Designing a minibinder against a bacterial ArsR-type protein

An arginine stands out at this site, a positive charge beside a stretch of phenylalanines, leucines and methionines. It belongs to our target, a bacterial HTH arsR-type domain-containing protein. Nothing here is measured: structures and outcomes alike are computed.

Target sequence: MDKELAIESFAAFAQDSRLAIFRLLVREEPNGLPVGEISRRLGILPSTLSGHLGVLKRARLLKSTRHQREIHYCANLEAMNDLIGFMLEDCCNGQLENCSEMLSLLKSA

Starting binder, 78 residues: DDDDDGEISEELFEEIKKDAKKILKSFKKYVEKNGGDKKLKKILQLIESFFEQMAKNKKFAAAYLAVLEVIERYILKS

Here is the predicted structure of the unmutated complex.
Amino acid sequence: MDKELAIESFAAFAQDSRLAIFRLLVREEPNGLPVGEISRRLGILPSTLSGHLGVLKRARLLKSTRHQREIHYCANLEAMNDLIGFMLEDCCNGQLENCSEMLSLLKSA
Amino acid sequence: DDDDDGEISEELFEEIKKDAKKILKSFKKYVEKNGGDKKLKKILQLIESFFEQMAKNKKFAAAYLAVLEVIERYILKS
């Protein structure tokens, strides 16, 4: 993962509502949720939610799909796997074999 | 210091720490329940290292919690 993309992800998570949105959508994998359901579950006004979803989508932390005229938002797990790899690489002092084991175990689950 | 708008409030940081502790405790119980598997113990060590880094780095704490949520979802779901 590119360092600039990682910094963008960190900034996108660094807000109360955006963090709550992402955590909710992780729990709703693989189907995700439509905007109205996210608004209802978190108590976030739709106009405010639209802005937060945009920031998360621009950082590539969310994906959107269309289901019968509805947009569903899902957590982008590929982006999260890349972020985990970046963070493990930094945490592991560049010893990639430890990071590879972690990623392999997460994928085999 | 005149810090950027991107900083996490003290209230959010404390909440992140509480939630991260809950996830860490759940994962510790899962590792013990599964007979202390060597691979799970290595994952636990890495997660504990993440928690330590989050405590030192308020700026990145939200991202660490988001990562912990993904790990919990895919390990404790199964």

That arginine, target Arg23, begins in salt bridges with binder Asp19 and Glu69. The binder's third helix lies along the hydrophobic stretch, flanked by its first and second helices. Each trial makes substitutions in the incumbent, the best binder so far.

Trial 1. Problem: What follows from changing valine 70 to isoleucine and arginine 73 to alanine, both in the third helix? Solution: The pair comes out behind in the prediction. Ile70 keeps target Phe22, Val26 and Met80 but trades Leu77 for Leu106. Ala73 only grazes target Val26 and loses the arginine's hydrogen bond to the Glu29 backbone. Either substitution could be responsible.

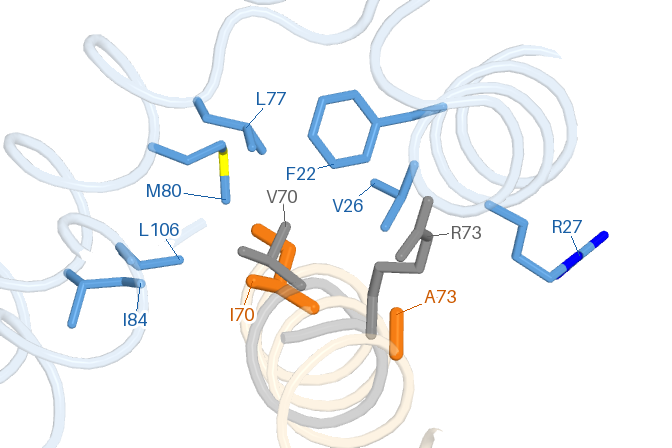
Valine 70 to isoleucine and arginine 73 to alanine near target Phe22, Val26 and Met80, with old side chains gray, new ones orange and target residues blue. Only one of the repeated predictions is pictured each time, with dashes for its possible hydrogen bonds; the discussion ignores those that don't recur across predictions.

Trial 2. Problem: How does alanine 62 to tyrosine, early in the third helix, fare? Solution: Predicted binding is far weaker. The alanine nestles against target Phe13 and Leu19, whereas with tyrosine the binder cannot be placed reliably. A space that suits a methyl group probably cannot hold a ring.

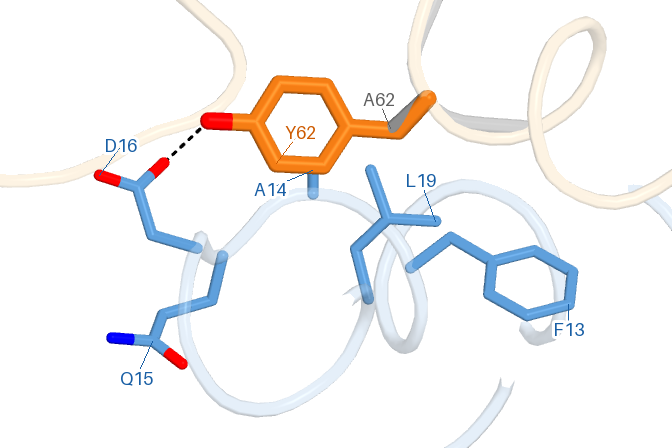
Alanine 62 to tyrosine, with target Phe13 and Leu19.

Trial 3. Problem: What about arginine 73 to tyrosine, late in that helix? Solution: It is favored by the calculation and joins the incumbent. The hydrogen bond to the target's Glu29 backbone goes, but the ring lies against Val26, Glu29 and Leu77, plausibly burying more nonpolar surface. Elsewhere, binder Tyr74 gains a hydrogen bond to target Asn81, while binder Ile43 and Val67 reach target Leu106 and Leu83, respectively.

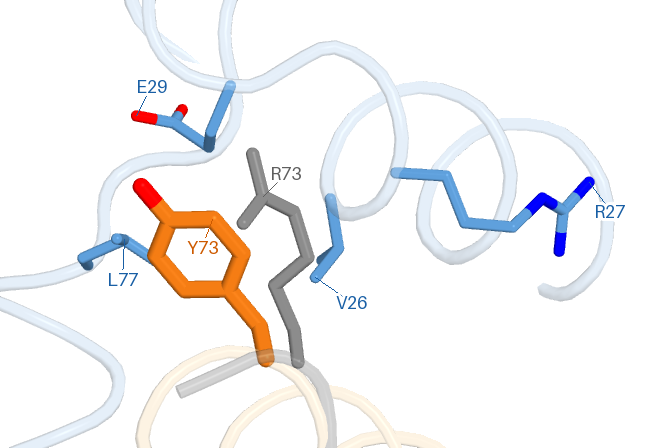
Arginine 73 to tyrosine, with target Val26, Glu29 and Leu77.

Trial 4. Problem: What if we change glycine 6 to alanine in the opening loop and isoleucine 71 to lysine in the third helix? Solution: The design scores far below the incumbent. Position 6 loses its faint touch on target Ala14. Lys71 hydrogen bonds to target Asn81 and the Leu106 backbone, but the binder shifts, and its Asp19, Ile43 and Leu46 lose packing against the target. A charge in hydrophobic surroundings is a plausible cause, though neither substitution is tested alone.

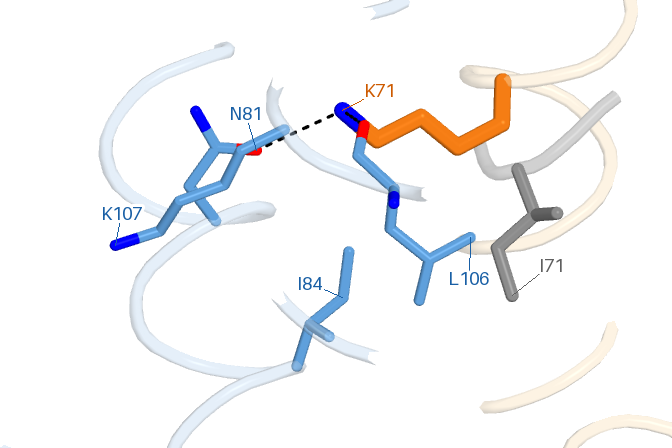
Isoleucine 71 to lysine, with target Asn81, Ile84 and Leu106.

Trial 5. Problem: Where do phenylalanine 60 to lysine and glutamate 69 to aspartate, both in the third helix, leave us? Solution: The pair comes out ahead in the prediction, and both carry forward. Lys60 preserves contact with target Phe10 and adds a salt bridge to Asp90, as suits a hydrocarbon chain with a charged tip. The shorter Asp69 keeps the bridge to target Arg23 but gives up Arg27 and Val26, and binder Val70 also leaves Val26. The credit cannot be divided.

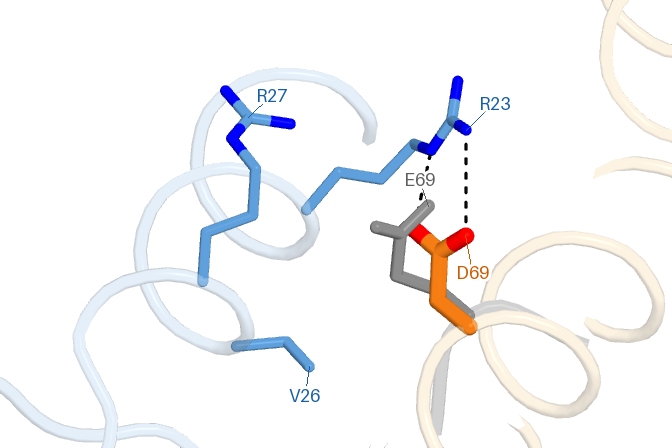
Glutamate 69 to aspartate, with target Arg23, Val26 and Arg27.

Trial 6. Problem: What does alanine 63 to phenylalanine do in the third helix? Solution: The calculation disfavors it. The ring retains the alanine's contacts with target Phe10 and Phe13 and adds Leu83 and Met87, but binder Val67 loses Leu83. The added bulk may disturb neighboring packing.

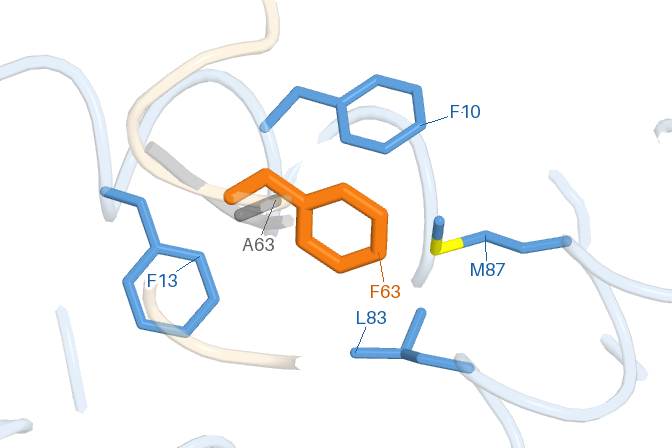
Alanine 63 to phenylalanine, with target Phe10, Phe13, Leu83 and Met87.

Trial 7. Problem: What comes of a charge reversal in the first helix, glutamate 32 to lysine? Solution: Predicted binding is about the same, so the incumbent stays. Neither side chain has a lasting target contact, which probably explains the tie. Binder Gln53 settles against target Cys91 without evident benefit.

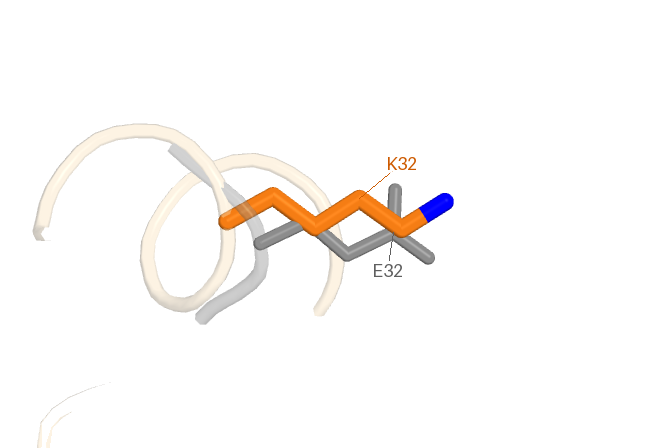
Glutamate 32 to lysine, with no target residue near enough to draw.

Trial 8. Problem: How is alanine 66 to phenylalanine, midway along the third helix, received? Solution: It falls far behind in the prediction. Ala66 fits against target Phe13 and Phe22, while the variant yields no trustworthy bound arrangement. Those target rings likely leave too little room for another.

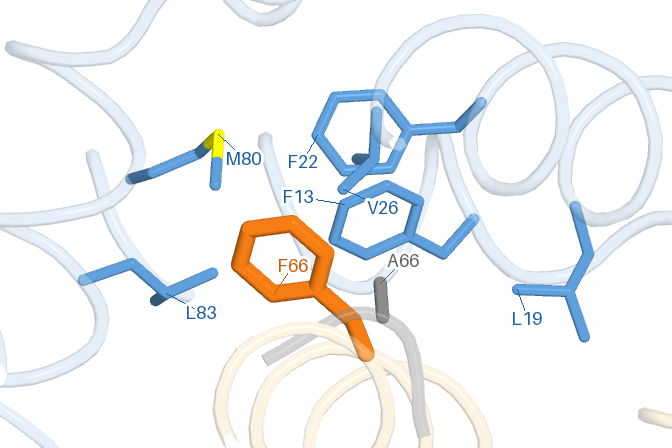
Alanine 66 to phenylalanine, with target Phe13, Phe22 and Met80.

Trial 9. Problem: And aspartate 4 to proline, in the opening loop? Solution: It scores level with the incumbent and is not kept. Proline removes a charge and restricts the backbone, but neither residue steadily engages the target. Binder Gln53 again meets target Cys91.

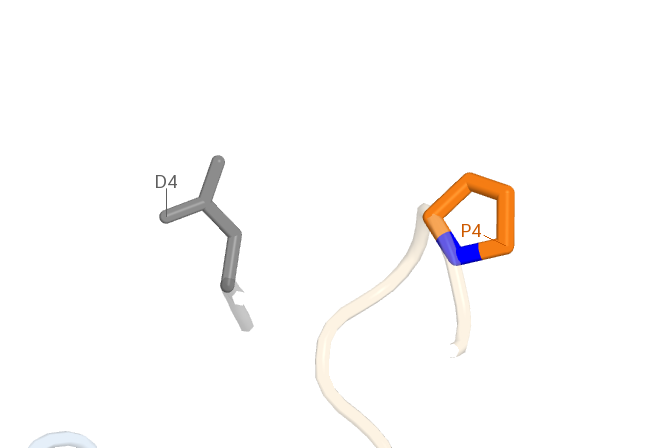
Aspartate 4 to proline, with the old binder overlaid on the new pose and no target residue close enough to show.

Trial 10. Problem: Back in the third helix, what of alanine 63 to leucine? Solution: Predicted binding is much weaker. Leucine still touches target Phe10 and Phe13, and binder Val67 loses target Leu83, as it does with Phe63. Crowding could explain both results, with the flat ring's additional contacts perhaps offsetting part of its cost.

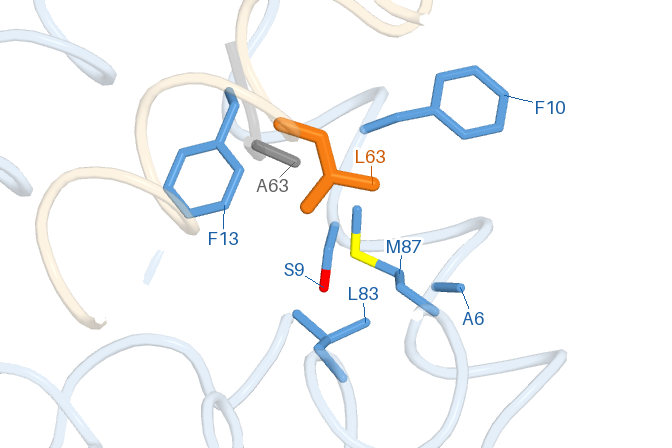
Alanine 63 to leucine, with target Phe10, Phe13 and Leu83.

Trial 11. Problem: What happens with aspartate 5 to tyrosine in the opening loop? Solution: The calculation finds little difference, and the incumbent stands. The aspartate has no stable partner, while tyrosine rests against target Ile7 and Phe10. Contacts made from a presumably mobile loop may be worth little.

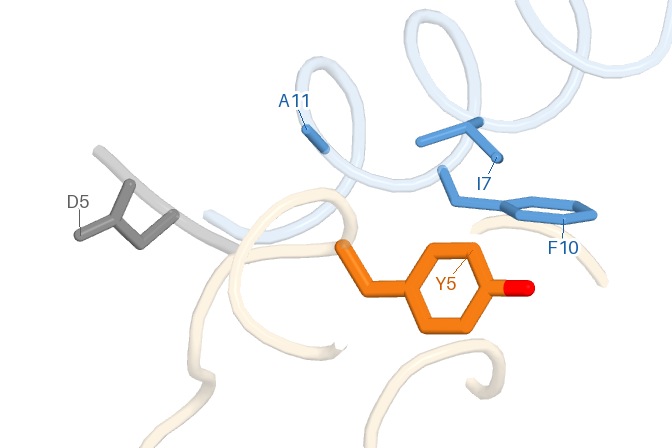
Aspartate 5 to tyrosine near target Ile7 and Phe10, with the old binder overlaid on the new pose.

Trial 12. Problem: How does aspartate 2 to asparagine, in the same loop, compare? Solution: The prediction is essentially unchanged, and the aspartate stays. Neither the acid nor its neutral amide holds a target contact, so this charge seems unimportant.

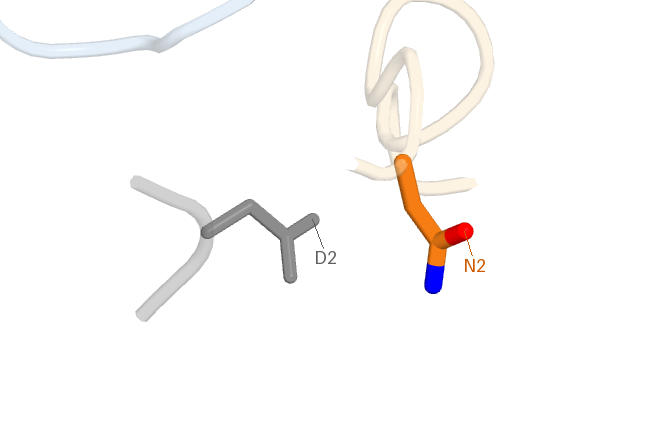
Aspartate 2 to asparagine, with the old binder overlaid on the new pose and no target residue within drawing range.

Trial 13. Problem: What is the effect of glutamine 53 to methionine in the second helix? Solution: It ties with the incumbent and is set aside. The less polar methionine turns a glancing contact with target Cys91 into closer packing, apparently too modest a gain to matter.

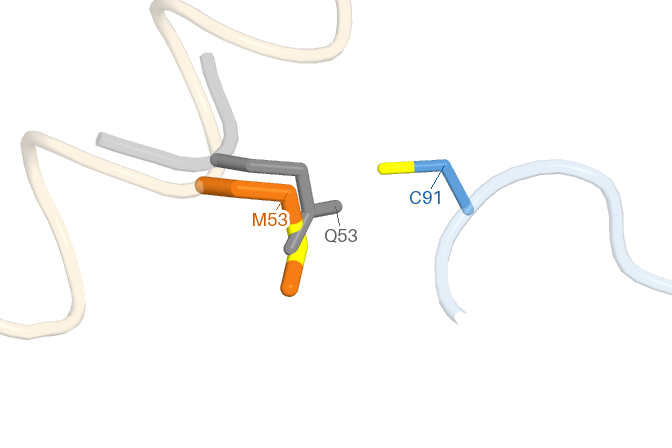
Glutamine 53 to methionine, with target Cys91.

Trial 14. Problem: Where does isoleucine 71 to tryptophan, in the third helix, land? Solution: It is strongly disfavored by the calculation. Tryptophan keeps target Leu106 and adds Ile84 and Met102, while binder Val70 and Tyr73 pick up target Val26 and Arg27. However, binder Val67 loses target Leu83, Tyr73 loses target Leu77, and Tyr74 loses its hydrogen bond to target Asn81. The large ring appears to reseat the helix unfavorably.

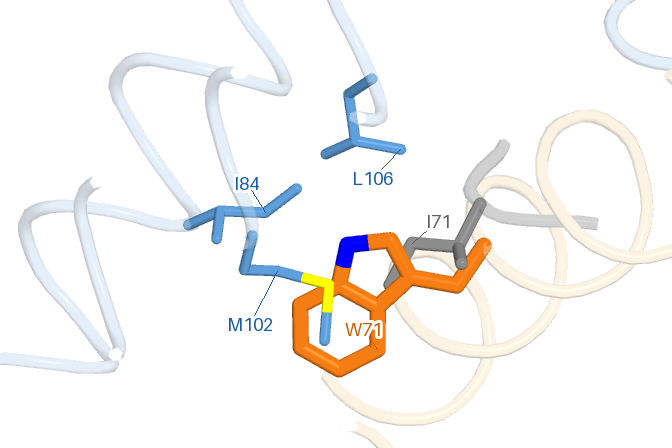
Isoleucine 71 to tryptophan, with target Ile84, Met102 and Leu106.

Trial 15. Problem: What do we get from isoleucine 23 to tyrosine in the first helix with tyrosine 74 to phenylalanine in the third? Solution: The pair scores below the incumbent. Position 23 loses its slight contact with target Arg23, and binder Asp19 no longer nestles against that arginine. Phe74 reaches target Leu77, Leu106 and Ala109 but, lacking a hydroxyl, drops the hydrogen bond to Asn81. The cost could arise at either site.

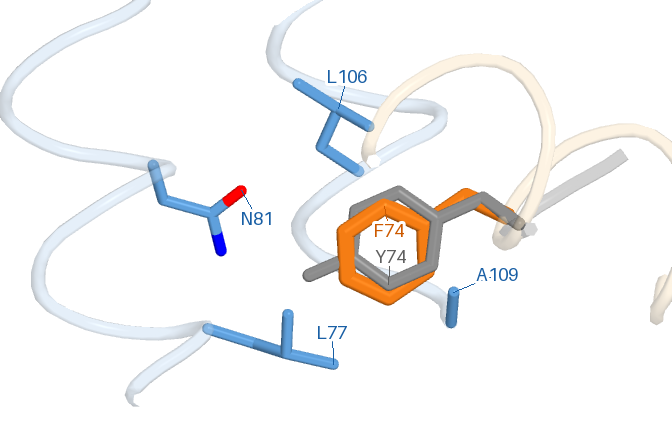
Tyrosine 74 to phenylalanine, with target Leu77, Asn81, Leu106 and Ala109.

Trial 16. Problem: How about valine 67 to alanine with tyrosine 74 to glutamine, both in the third helix? Solution: Predicted binding holds about steady, and neither is adopted. Ala67 keeps target Ile84 but loses Leu83 and Met87, while Gln74 preserves the hydrogen bond to target Asn81. Binder Phe50 and Ile71 gain contact with target Ile84, possibly compensating for the smaller side chains.

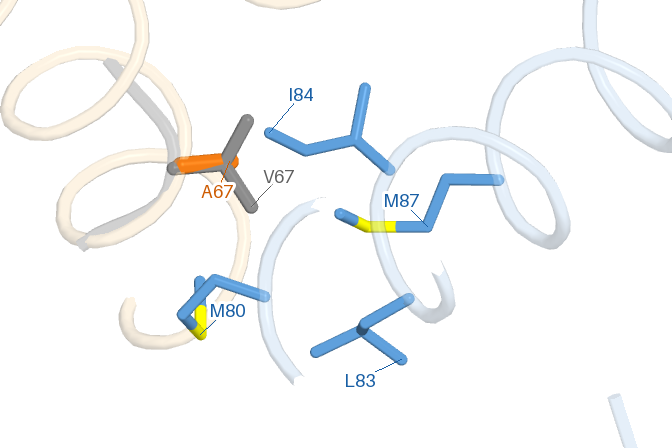
Valine 67 to alanine, with target Leu83, Ile84 and Met87.

Trial 17. Problem: What does leucine 12 to methionine do in the first helix? Solution: The calculation has no clear preference, so leucine remains. The flexible methionine extends the contact from target Asp16 to Gln15 and Leu19. The contacts do not explain why this brings no benefit.

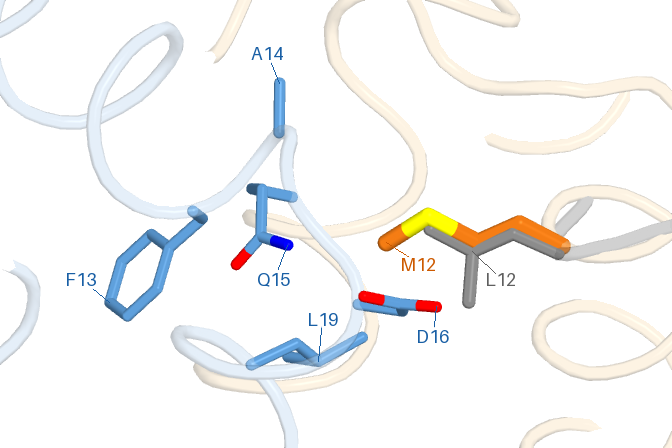
Leucine 12 to methionine, with target Gln15, Asp16 and Leu19.

Trial 18. Problem: How does leucine 46 to isoleucine fare in the second helix? Solution: Predicted binding is stronger, making this the incumbent. Isoleucine retains target Leu88 and Met102 and adds Cys99. Binder Lys39 moves from target Leu105 to Glu101, which binder Ile43 also reaches, and binder Ile71 moves from target Leu106 to Met102. Since the size is unchanged, the different branching probably fits this surface better.

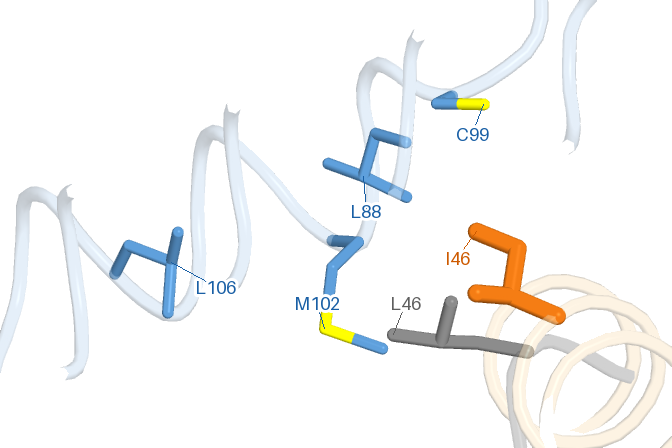
Leucine 46 to isoleucine, with target Leu88, Cys99 and Met102.

The best design overall combines leucine 46 to isoleucine, phenylalanine 60 to lysine, glutamate 69 to aspartate and arginine 73 to tyrosine. It comes out far ahead of the start in the prediction, with a confidently modelled interface.

Final binder: DDDDDGEISEELFEEIKKDAKKILKSFKKYVEKNGGDKKLKKILQIIESFFEQMAKNKKKAAAYLAVLDVIEYYILKS

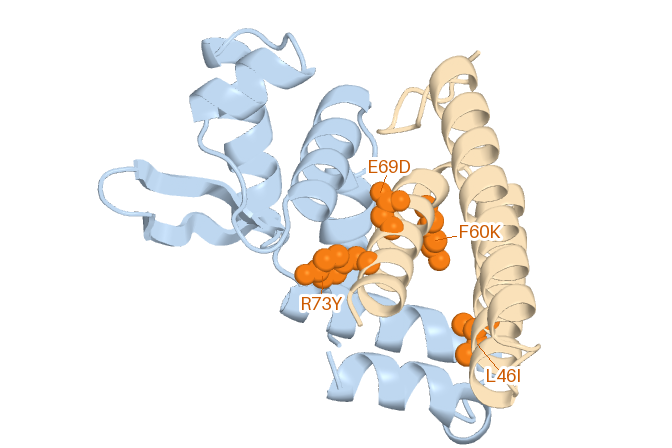
The final complex, with the target pale blue, the binder pale orange and the substituted side chains as orange spheres.

What, then, does this target want? The predictions favor a closely seated third helix, with small residues at binder positions 62, 63 and 66 facing target Phe13 and its neighbors. Medium, branched hydrophobic side chains serve at binder positions 46, 70 and 71, and tyrosine is favored at 73. A hydrogen bond from position 74 to target Asn81 appears useful, although no trial isolates it.

Around this core, the favored design holds target Arg23 with binder Asp19 and Asp69. Binder Lys60 and Asp69 are supported only as a pair, and the lysine's bridge to target Asp90 is not seen in the final interface.

The predictions argue against bulk at the three alanines, against tryptophan at 71, and probably against charge there too. They are largely indifferent to the single substitutions tried in the opening loop and at binder positions 12, 32 and 53. Added contacts alone do not earn a better prediction, particularly when they unsettle the packing around them.